# A Helical Minibinder on an Acidic, Asparagine-Lined Edge of a Phosphoesterase

## The site and the starting template

The target was a phosphoesterase from Anaerococcus, possibly one domain of a longer protein. The chosen site posed a mixed chemical problem. Several glutamates gave it negative charge, an arginine and a histidine sat nearby, asparagines offered hydrogen bonds, and an isoleucine and a phenylalanine supplied small greasy patches. A binder had to answer the charge without burying polar groups badly, and fill the greasy patches without clashing.

Every structure and every verdict here was computed, not measured; whether any of these designs truly binds is unknown.

Target sequence: MKVLVVSDTHGYVDDVLKFLNTNKVNLIIHAGDFSEDALKIKSISGIKTLRVKGNNDYLDNTSPDQRIINIYNHRILLVHGHKENVYYSKNSLIDKAIENECEMVIFGHTHTYCEDYDENFNIILLNPGSVSLPRDMIKSMAMIEINDYIKIKKICIN

The starting template was an 84-residue helical minibinder.

Starting binder sequence: SPRGTLRIAAKLIAYAVRALESGASVEYMEALARAMREFAPVLDEVVEELRRAGSPRLPFYERIREGFRKTLRKLEEEIERRRQ

Structure prediction before any mutation:
Amino acid sequence: MKVLVVSDTHGYVDDVLKFLNTNKVNLIIHAGDFSEDALKIKSISGIKTLRVKGNNDYLDNTSPDQRIINIYNHRILLVHGHKENVYYSKNSLIDKAIENECEMVIFGHTHTYCEDYDENFNIILLNPGSVSLPRDMIKSMAMIEINDYIKIKKICIN
Amino acid sequence: SPRGTLRIAAKLIAYAVRALESGASVEYMEALARAMREFAPVLDEVVEELRRAGSPRLPFYERIREGFRKTLRKLEEEIERRRQ
């Protein structure tokens, strides 16, 4: 199962849609800012899209603050990260993953790509970065391929 | 319960990591290691219970137990290092 992971699109979805024209995926995950962009991507691509509310989605009353996503036997926590203080540490993400029995956390907010593994709790952390407003100088998304394992690939947009 | 056991395991892991990072006293680290060793069978029992039940949660609890065992091992190694 192939999953495209995007975040912090801030009104710009053209590069996501271009990627989808030439790359088949089964599911799209949007980590917020703006949750409305996830609706636009779903509408245009026709691909199932899961979303959460980001810190700039204050008028959105339909998206949840977090989601638990089950793909096969893999349990994945989706949050934007603003309520978890992800600029300062990943501790709240880990705490939430444990509380929800999730092996992986997908988050956004920082506009910086992060692919990390907490070796103390054996939990995967993924931030796809921003496809439009990167703070690490590279527009990015992530592709995750899920079967018996989770494989992560960074997708750079130039 | 499995969830209660998970929370205790996670707290013990966190205390051990903090002790290792902060350079806690050998006496504190020894007390923590004893607590972790005493808790290990409780965690093992929950993992076995989930296995017998065919629970879809088993892989996650196994990941936490592996982290618990690894962290206890690191704590014991640091205690031994300070005694040399």

In its modelled complex, two binder helices carried the contacts. On helix 1, Arg3 and Arg7 paired with the target's Glu101 and Glu99, Leu6 and Ala10 lay against the target's Ile98, and Ile13 covered the target's Asn120 and Phe121. On helix 3, Arg57, Phe60 and Tyr61 gathered around the target's Glu101, Arg63 met Glu103 and Asn122, Ile64 touched Phe121, and Lys70 bonded to the backbone of Glu119. Each mutant was compared with the current template and replaced it only if predicted to bind better.

## Helix 1 and the aromatic pair on helix 3

The first mutant carried R7E and Y61N. With both installed, the binder was predicted to prove inferior, so the template stayed. Arg7 had formed a salt bridge with the target's Glu99; Glu7 held no steady contact. Tyr61 had packed on the target's Glu101 and hydrogen-bonded to it, whereas Asn61 only grazed it. Placing a negative charge near an acidic patch probably hurt, though the two mutations were not separated.

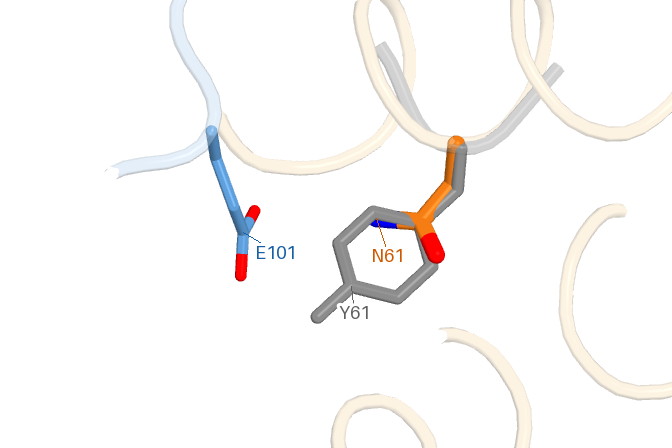
Y61N in close-up, with the old side chain in gray, the new one in orange and the target's Glu101 in blue. Each close-up shows one of several predicted models, with close polar atoms joined by dashes; some don't hold up in repeat predictions, and the text doesn't count them.

The next mutant combined A10E, I13R and A14G. Its predicted affinity slipped by a wide margin, and the template was kept. Ala10 had rested on the target's Ile98, Ile13 on Asn120 and Phe121, and Ala14 had lightly touched Phe121. The model gave no trustworthy placement for the mutant, so its new contacts could not be read. Charged side chains at 10 and 13 were likely a poor match for the greasy Ile98 and Phe121.

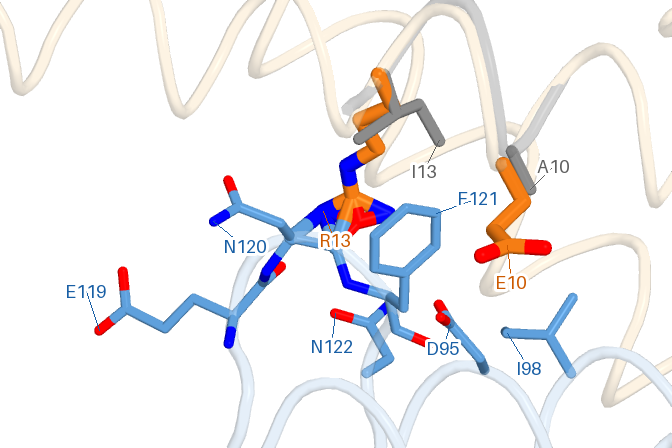
I13R and A10E in close-up, with the target's Asp95, Ile98, Glu119, Asn120, Phe121 and Asn122.

Attention moved to helix 3 with F60S and Y61D. This pair was predicted to bind the target far more loosely, and was set aside. Phe60 had packed across the target's Glu101, Cys102 and Glu103, while Tyr61 had both packed on and hydrogen-bonded to Glu101. Again no reliable pose emerged. Serine is much smaller than phenylalanine, and Asp61 would have brought negative charge toward Glu101; either could have contributed.

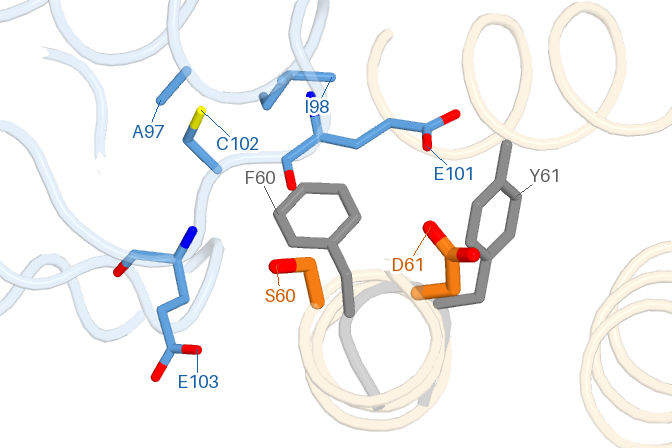
F60S and Y61D, laid onto the earlier design's pose, with the target's Ala97, Ile98, Glu101, Cys102 and Glu103.

A10Y and Y61K were then made together. The prediction was that they strongly hindered binding, and the template was unchanged. Ala10 had been a small contact on the target's Ile98, and Tyr61 a packing and hydrogen-bonding partner of Glu101. The complex could not be placed with confidence. Lys61 had the charge to suit Glu101, so charge alone did not account for the result; the bulk of Tyr10 may have been too much for a spot that had held alanine.

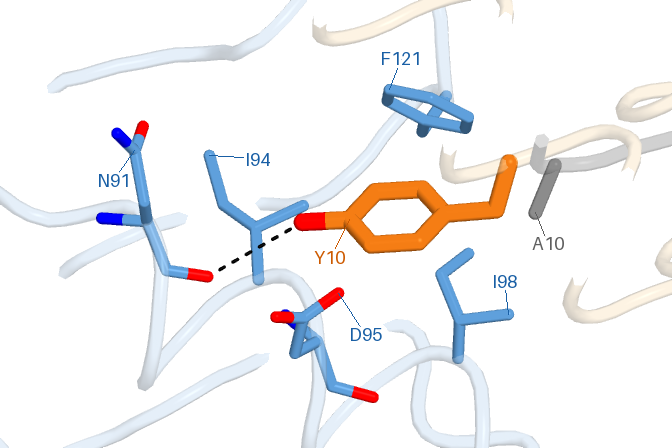
A10Y in close-up, with the target's Asn91, Ile94, Asp95, Ile98 and Phe121.

## Helix 3 beside the asparagines, and its aromatic neighbors

R63K and T71V came next. Predicted affinity climbed, and this mutant became the template. Arg63 had packed on the target's Glu103 and Asn122, with a salt bridge to Glu103 and a side-chain hydrogen bond to the backbone of Asn122. Lys63 kept the packing and its own backbone's hydrogen bond to Asn122, but gave up the other two bonds. Thr71 had barely met the target's Asn120; Val71 packed on it. That added packing may have outweighed the lost polar contacts, but the pair was tested only together.

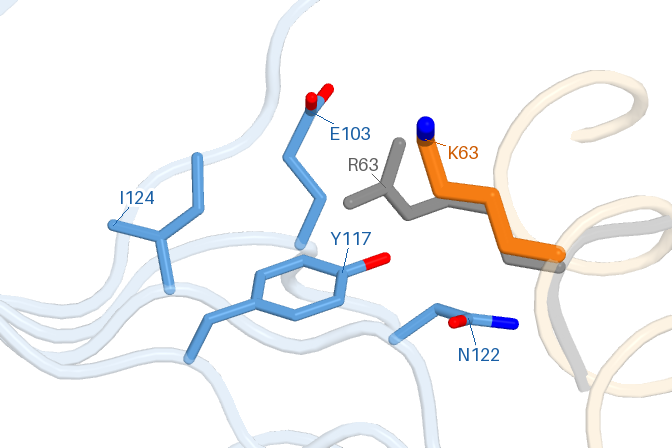
R63K in close-up, with the target's Glu103, Tyr117, Asn122 and Ile124.

The new template then received R3Q, L6A and R57F. It was predicted to prove a far inferior binder, and was not carried forward. Gln3 kept the hydrogen bond to the backbone of the target's Glu99 but replaced the salt bridge to Glu101 with simple packing. Ala6 hardly reached Ile98, which Leu6 had covered. Phe57 still packed on the target's Arg75 and Glu101, without Arg57's hydrogen bond to the backbone of Glu101. Phe60 gained Ile98 and lost Glu103; Ala10 picked up Phe121 as Ile64 let it go. The shared theme was probably lost polar pairing with Glu101, alongside a smaller residue at 6.

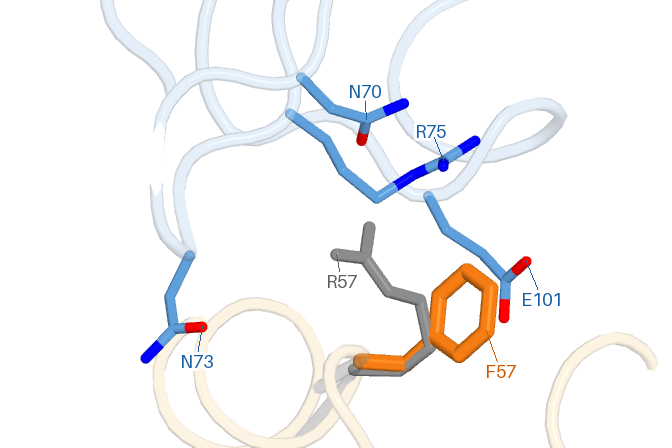
R57F in close-up, with the target's Asn70, Asn73, Arg75 and Glu101.

A10F, F60Y and G67T formed the following mutant. It was predicted to bind the target much more loosely, leaving the template in place. Ala10 had packed on the target's Ile98, Phe60 on Glu101, Cys102 and Glu103, and Gly67 had skimmed Asn120 and Asn122. No pose could be trusted. As with tyrosine at 10, a large ring in place of alanine was a plausible cause, but F60Y and G67T could not be excluded.

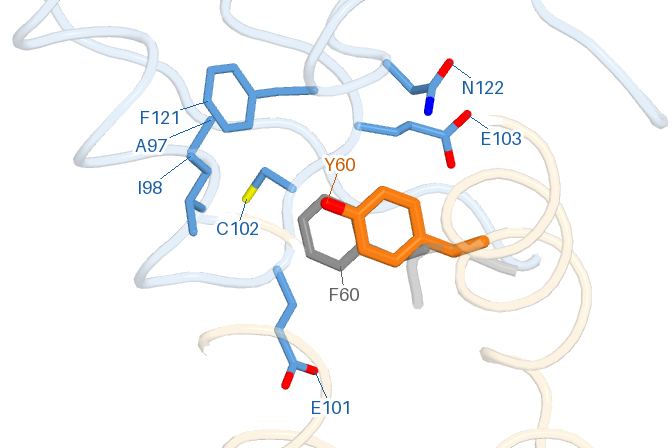
F60Y in close-up, with the target's Ala97, Ile98, Glu101, Cys102, Glu103, Phe121 and Asn122.

With F60L and Y61A, both neighboring aromatics were replaced. These mutations were predicted to hinder binding badly, and the template stood. The lost partners were the same: the target's Glu101, Cys102 and Glu103 for Phe60, and Glu101 for Tyr61. The modelled placement was too uncertain to describe. Removing both rings probably cost packing, and alanine could not replace tyrosine's hydrogen bond.

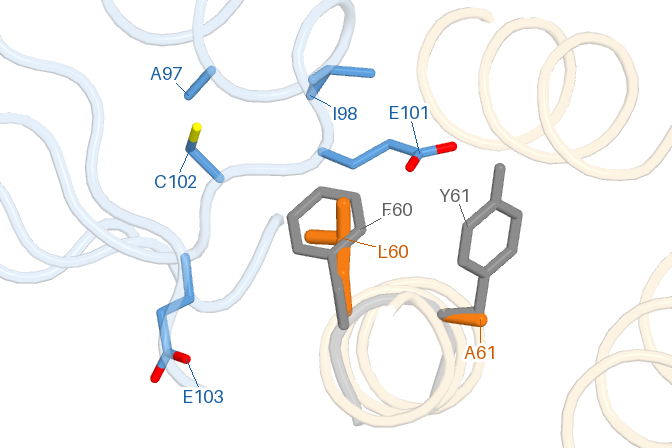
F60L and Y61A, laid onto the earlier design's pose, with the target's Ala97, Ile98, Glu101, Cys102 and Glu103.

## The arginines and Phe60 around Glu101

R3E and R57Y were tried as a pair. Predicted affinity slipped severely, so neither was kept. Arg3 had bonded to the backbone of the target's Glu99 and formed a salt bridge with Glu101; Glu3 instead set like charge beside Glu101. Tyr57 still packed on the target's Arg75 and Glu101 but lacked Arg57's hydrogen bond to the backbone of Glu101. Phe60 gained contact with Ile98. Charge repulsion at position 3 was the likeliest reason, with any share from R57Y unresolved.

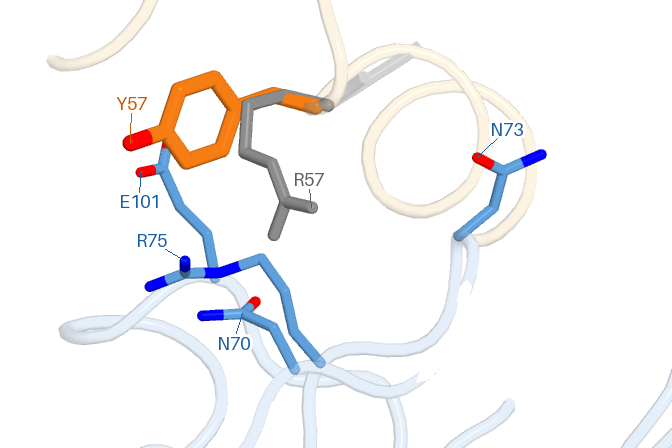
R57Y in close-up, with the target's Asn70, Asn73, Arg75 and Glu101.

R7T and F60L followed. The mutant was predicted to prove a far inferior binder, and the template remained. In this template Arg7 only grazed the target's Glu99, and Thr7 made no steady contact. Leu60 still packed on Glu101, Cys102 and Glu103, as Phe60 had. Elsewhere, Tyr61 lost its packing on Glu101 and Lys70 its bond to the backbone of Glu119; Lys63 exchanged packing on Glu103 for a salt bridge with it, and Ala10 reached Phe121. Leucine could touch the same residues, so the loss of an aromatic ring may have mattered more than the loss of any one partner.

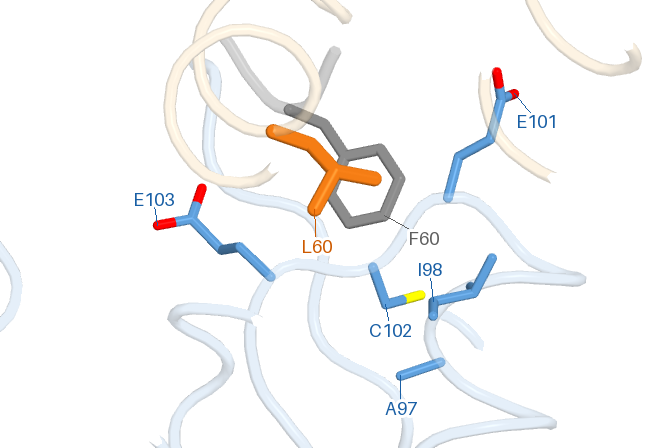
F60L in close-up, with the target's Ala97, Ile98, Glu101, Cys102 and Glu103.

## The Asn120 and Phe121 patch

A14M and V71H addressed this patch from both helices. The combination was predicted to bind the target far more loosely, and was dropped. Locally the contacts looked richer: Met14 packed on the target's Phe121, where Ala14 had only brushed it, and His71 added a hydrogen bond to Asn120 while keeping Val71's packing. Phe60 also gained Ile98. Yet Arg57 lost its packing on the target's Arg75 and Glu101. The larger side chains may have disturbed the fit there, though the contacts did not prove it.

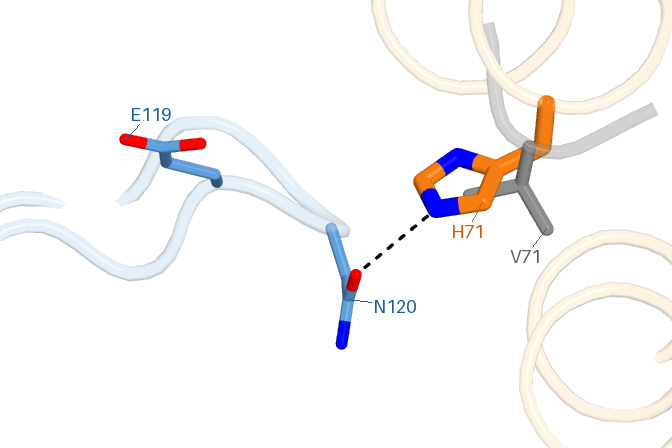
V71H in close-up, with the target's Glu119 and Asn120.

I13A and V71I were paired next. Together they were predicted to hinder binding, and the template did not change. Ile13 had covered the target's Asn120 and Phe121; Ala13 kept only Phe121. Ile71 held Asn120 and added Phe121. Arg7 and Ile64 gained packing on Glu99 and Ile98, and Lys74 a hydrogen bond to Asn120, but Arg3 lost its salt bridge with Glu101, Val17 its packing on Asn120 and Arg57 its packing on Glu101. The smaller residue at 13 probably left a gap that Ile71 did not make good.

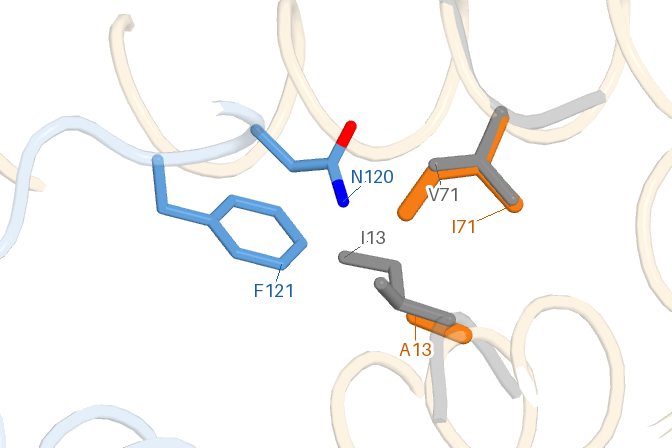
I13A and V71I, with the old binder laid onto the new pose, beside the target's Asn120 and Phe121.

I13L and F60L tested leucine at both positions. Predicted affinity fell sharply, and the template was retained. Leu13 kept the target's Phe121 but missed Asn120. Leu60 held Glu101 and Cys102, exchanging Glu103 for Ile123. Leucine matched isoleucine in greasiness and nearly in size, so the difference at 13 may have been one of shape; the contribution of F60L was not separated.

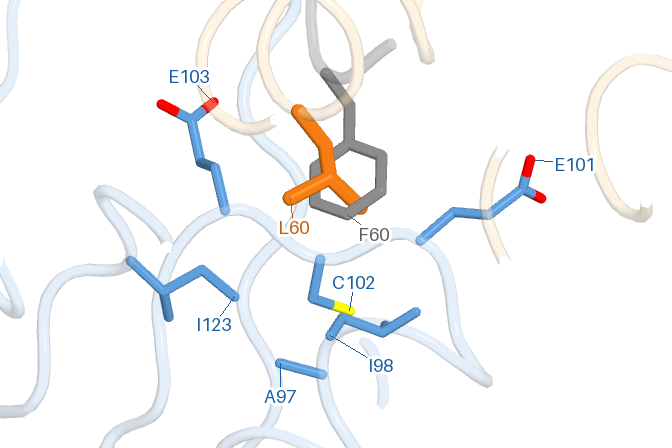
F60L in close-up, with the target's Ala97, Ile98, Glu101, Cys102, Glu103 and Ile123.

## The loop before helix 3, and the start of that helix

P56G and E66D were modest changes on paper. With them installed, the binder was predicted to prove inferior, and the template was kept. Residue 56 lightly touched the target's Asn73 before and after, and residue 66 did the same with Asn122. The contacts therefore did not explain the decline.

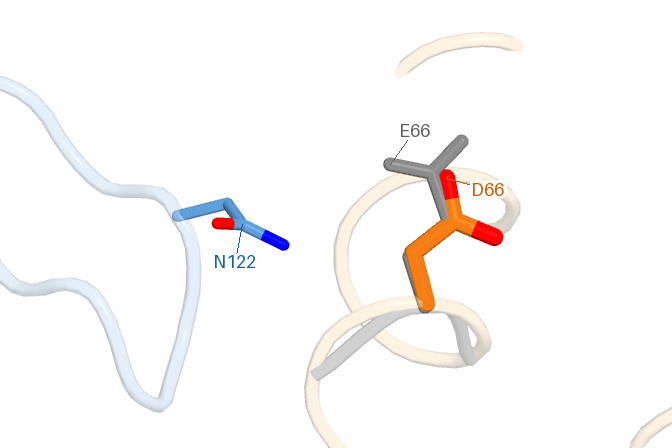
E66D in close-up, with the target's Asn122.

E38V and R57Q were examined together. The pair was predicted to bind the target more loosely, and was passed over. Residue 38, on helix 2, made no steady contact in either form. Gln57 packed on the target's Glu101 but lost Arg57's packing on Arg75 and its hydrogen bond to the backbone of Glu101. The shorter, uncharged side chain probably gave up useful contact.

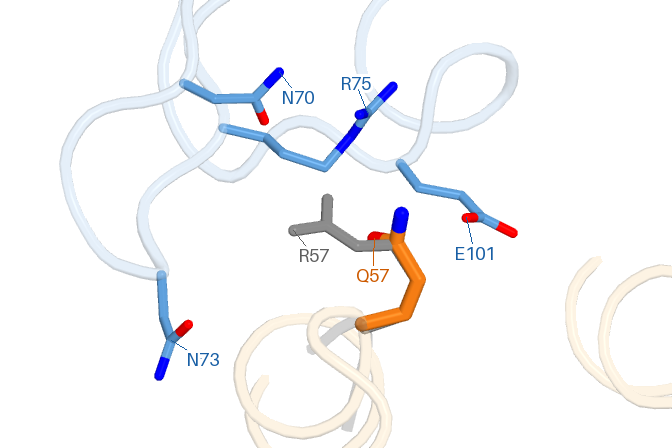
R57Q in close-up, with the target's Asn70, Asn73, Arg75 and Glu101.

K63G and I64V trimmed two neighbors on helix 3. They were predicted to hinder binding strongly, and the template held. Gly63 retained the backbone hydrogen bond to the target's Asn122 but had no side chain to pack on Glu103 and Asn122. Val64 only brushed Phe121, where Ile64 had packed. Lost side-chain bulk was the simplest explanation.

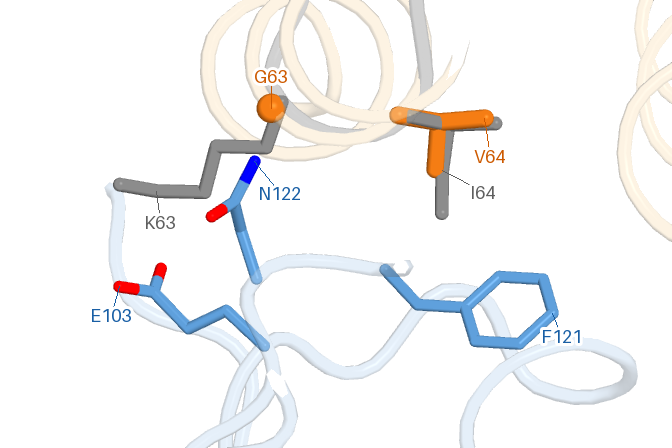
K63G and I64V in close-up, with the target's Glu103, Phe121 and Asn122.

R3L and P56D were introduced together. Predicted affinity climbed, and this mutant became the template. Arg3's hydrogen bond to the backbone of the target's Glu99 and its salt bridge with Glu101 disappeared; Leu3 packed on Glu99 instead. Asp56 made no steady contact. Phe60 gained packing on the target's Ile98 and Ile123, and Ile64 on Ile98. This extra greasy contact may have helped, but the contacts did not show which mutation brought it about.

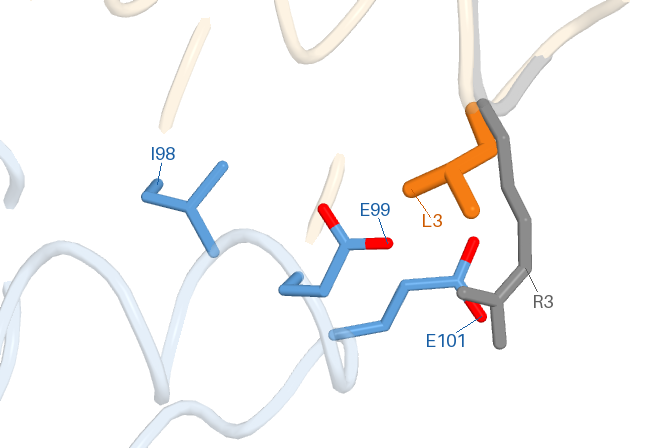
R3L in close-up, with the target's Ile98, Glu99 and Glu101.

L3R, R57H and P59I were then built on that template. The mutant was predicted to prove a superior binder, and it replaced the template. Arg3 recovered its bond to the backbone of the target's Glu99 and its salt bridge with Glu101. His57 kept Arg57's packing on Arg75 and Glu101 and exchanged its salt bridge with Glu101 for a hydrogen bond. Ile59 packed on the target's Asn73 and His74, which Pro59 had not reached. Leu6 gained Glu101 and Asp56 a hydrogen bond to Asn70, while Arg7 lost its salt bridge with Glu99, Ala10 its packing on Ile98 and Phe60 its packing on Glu103. Restored charge pairing and added packing probably both contributed, in unknown proportion.

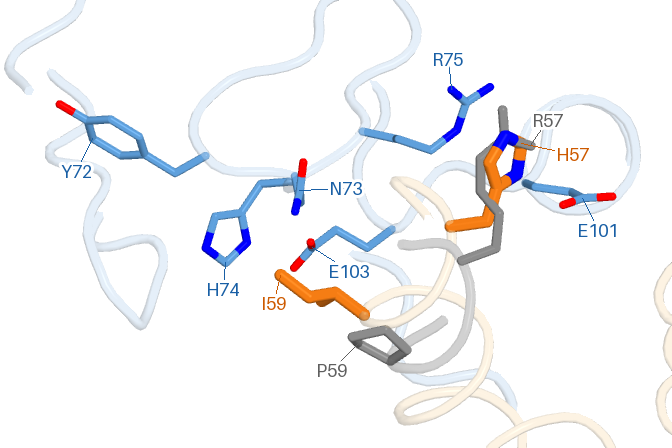
R57H and P59I in close-up, with the target's Tyr72, Asn73, His74, Arg75, Glu101 and Glu103.

## The final complex

That last mutant was the best of the series, and its predicted binding was far better than the starting design's. It differed from the start by P56D, R57H, P59I, R63K and T71V; Arg3 was back in its original form.

Final binder sequence: SPRGTLRIAAKLIAYAVRALESGASVEYMEALARAMREFAPVLDEVVEELRRAGSDHLIFYEKIREGFRKVLRKLEEEIERRRQ

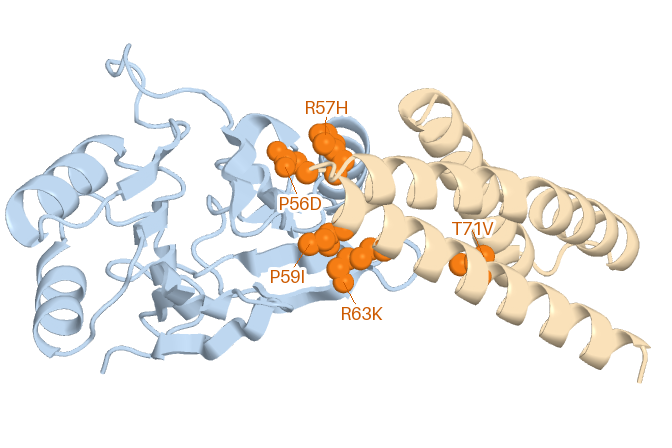
The whole final complex, with the target in pale blue, the binder in pale orange and the side chains that differ from the start as orange spheres.

## What this site wanted from a binder

The predictions favored a greasy core framed by polar and charged partners. Phe60 was its clearest aromatic position: serine, tyrosine and leucine all appeared in far weaker mutants, though always in company. Tyr61, which packed on and hydrogen-bonded to the target's Glu101, likewise had no successful substitute among asparagine, aspartate, lysine and alanine.

On helix 1, the predictions favored a small residue at 10, where glutamate, tyrosine and phenylalanine all accompanied a lost pose. They favored isoleucine at 13 over arginine, alanine or leucine, and leucine at 6 over alanine on thinner evidence. Arginine at 3 suited the acidic Glu99 and Glu101, but leucine also appeared in an improved mutant, so it was not strictly required; glutamate there looked unwise.

On helix 3, position 57 favored a side chain that could both pack on the target's Arg75 and Glu101 and hydrogen-bond to Glu101. Histidine did both, while phenylalanine, tyrosine and glutamine did not. Lysine at 63, isoleucine at 64 and valine at 71 fit the asparagine and phenylalanine patch, and isoleucine at 59 and aspartate at 56 extended contact toward Asn73, His74 and Asn70. These gains came in combinations, so their separate values remained open.

The predictions advised against negative charge facing the glutamates, bulk at position 10, and trimming the side chains that covered Ile98 and Phe121. They also cautioned against judging a mutation by its local contacts alone: A14M and V71H added contacts where they sat, yet the mutant carrying them was predicted to bind far more weakly.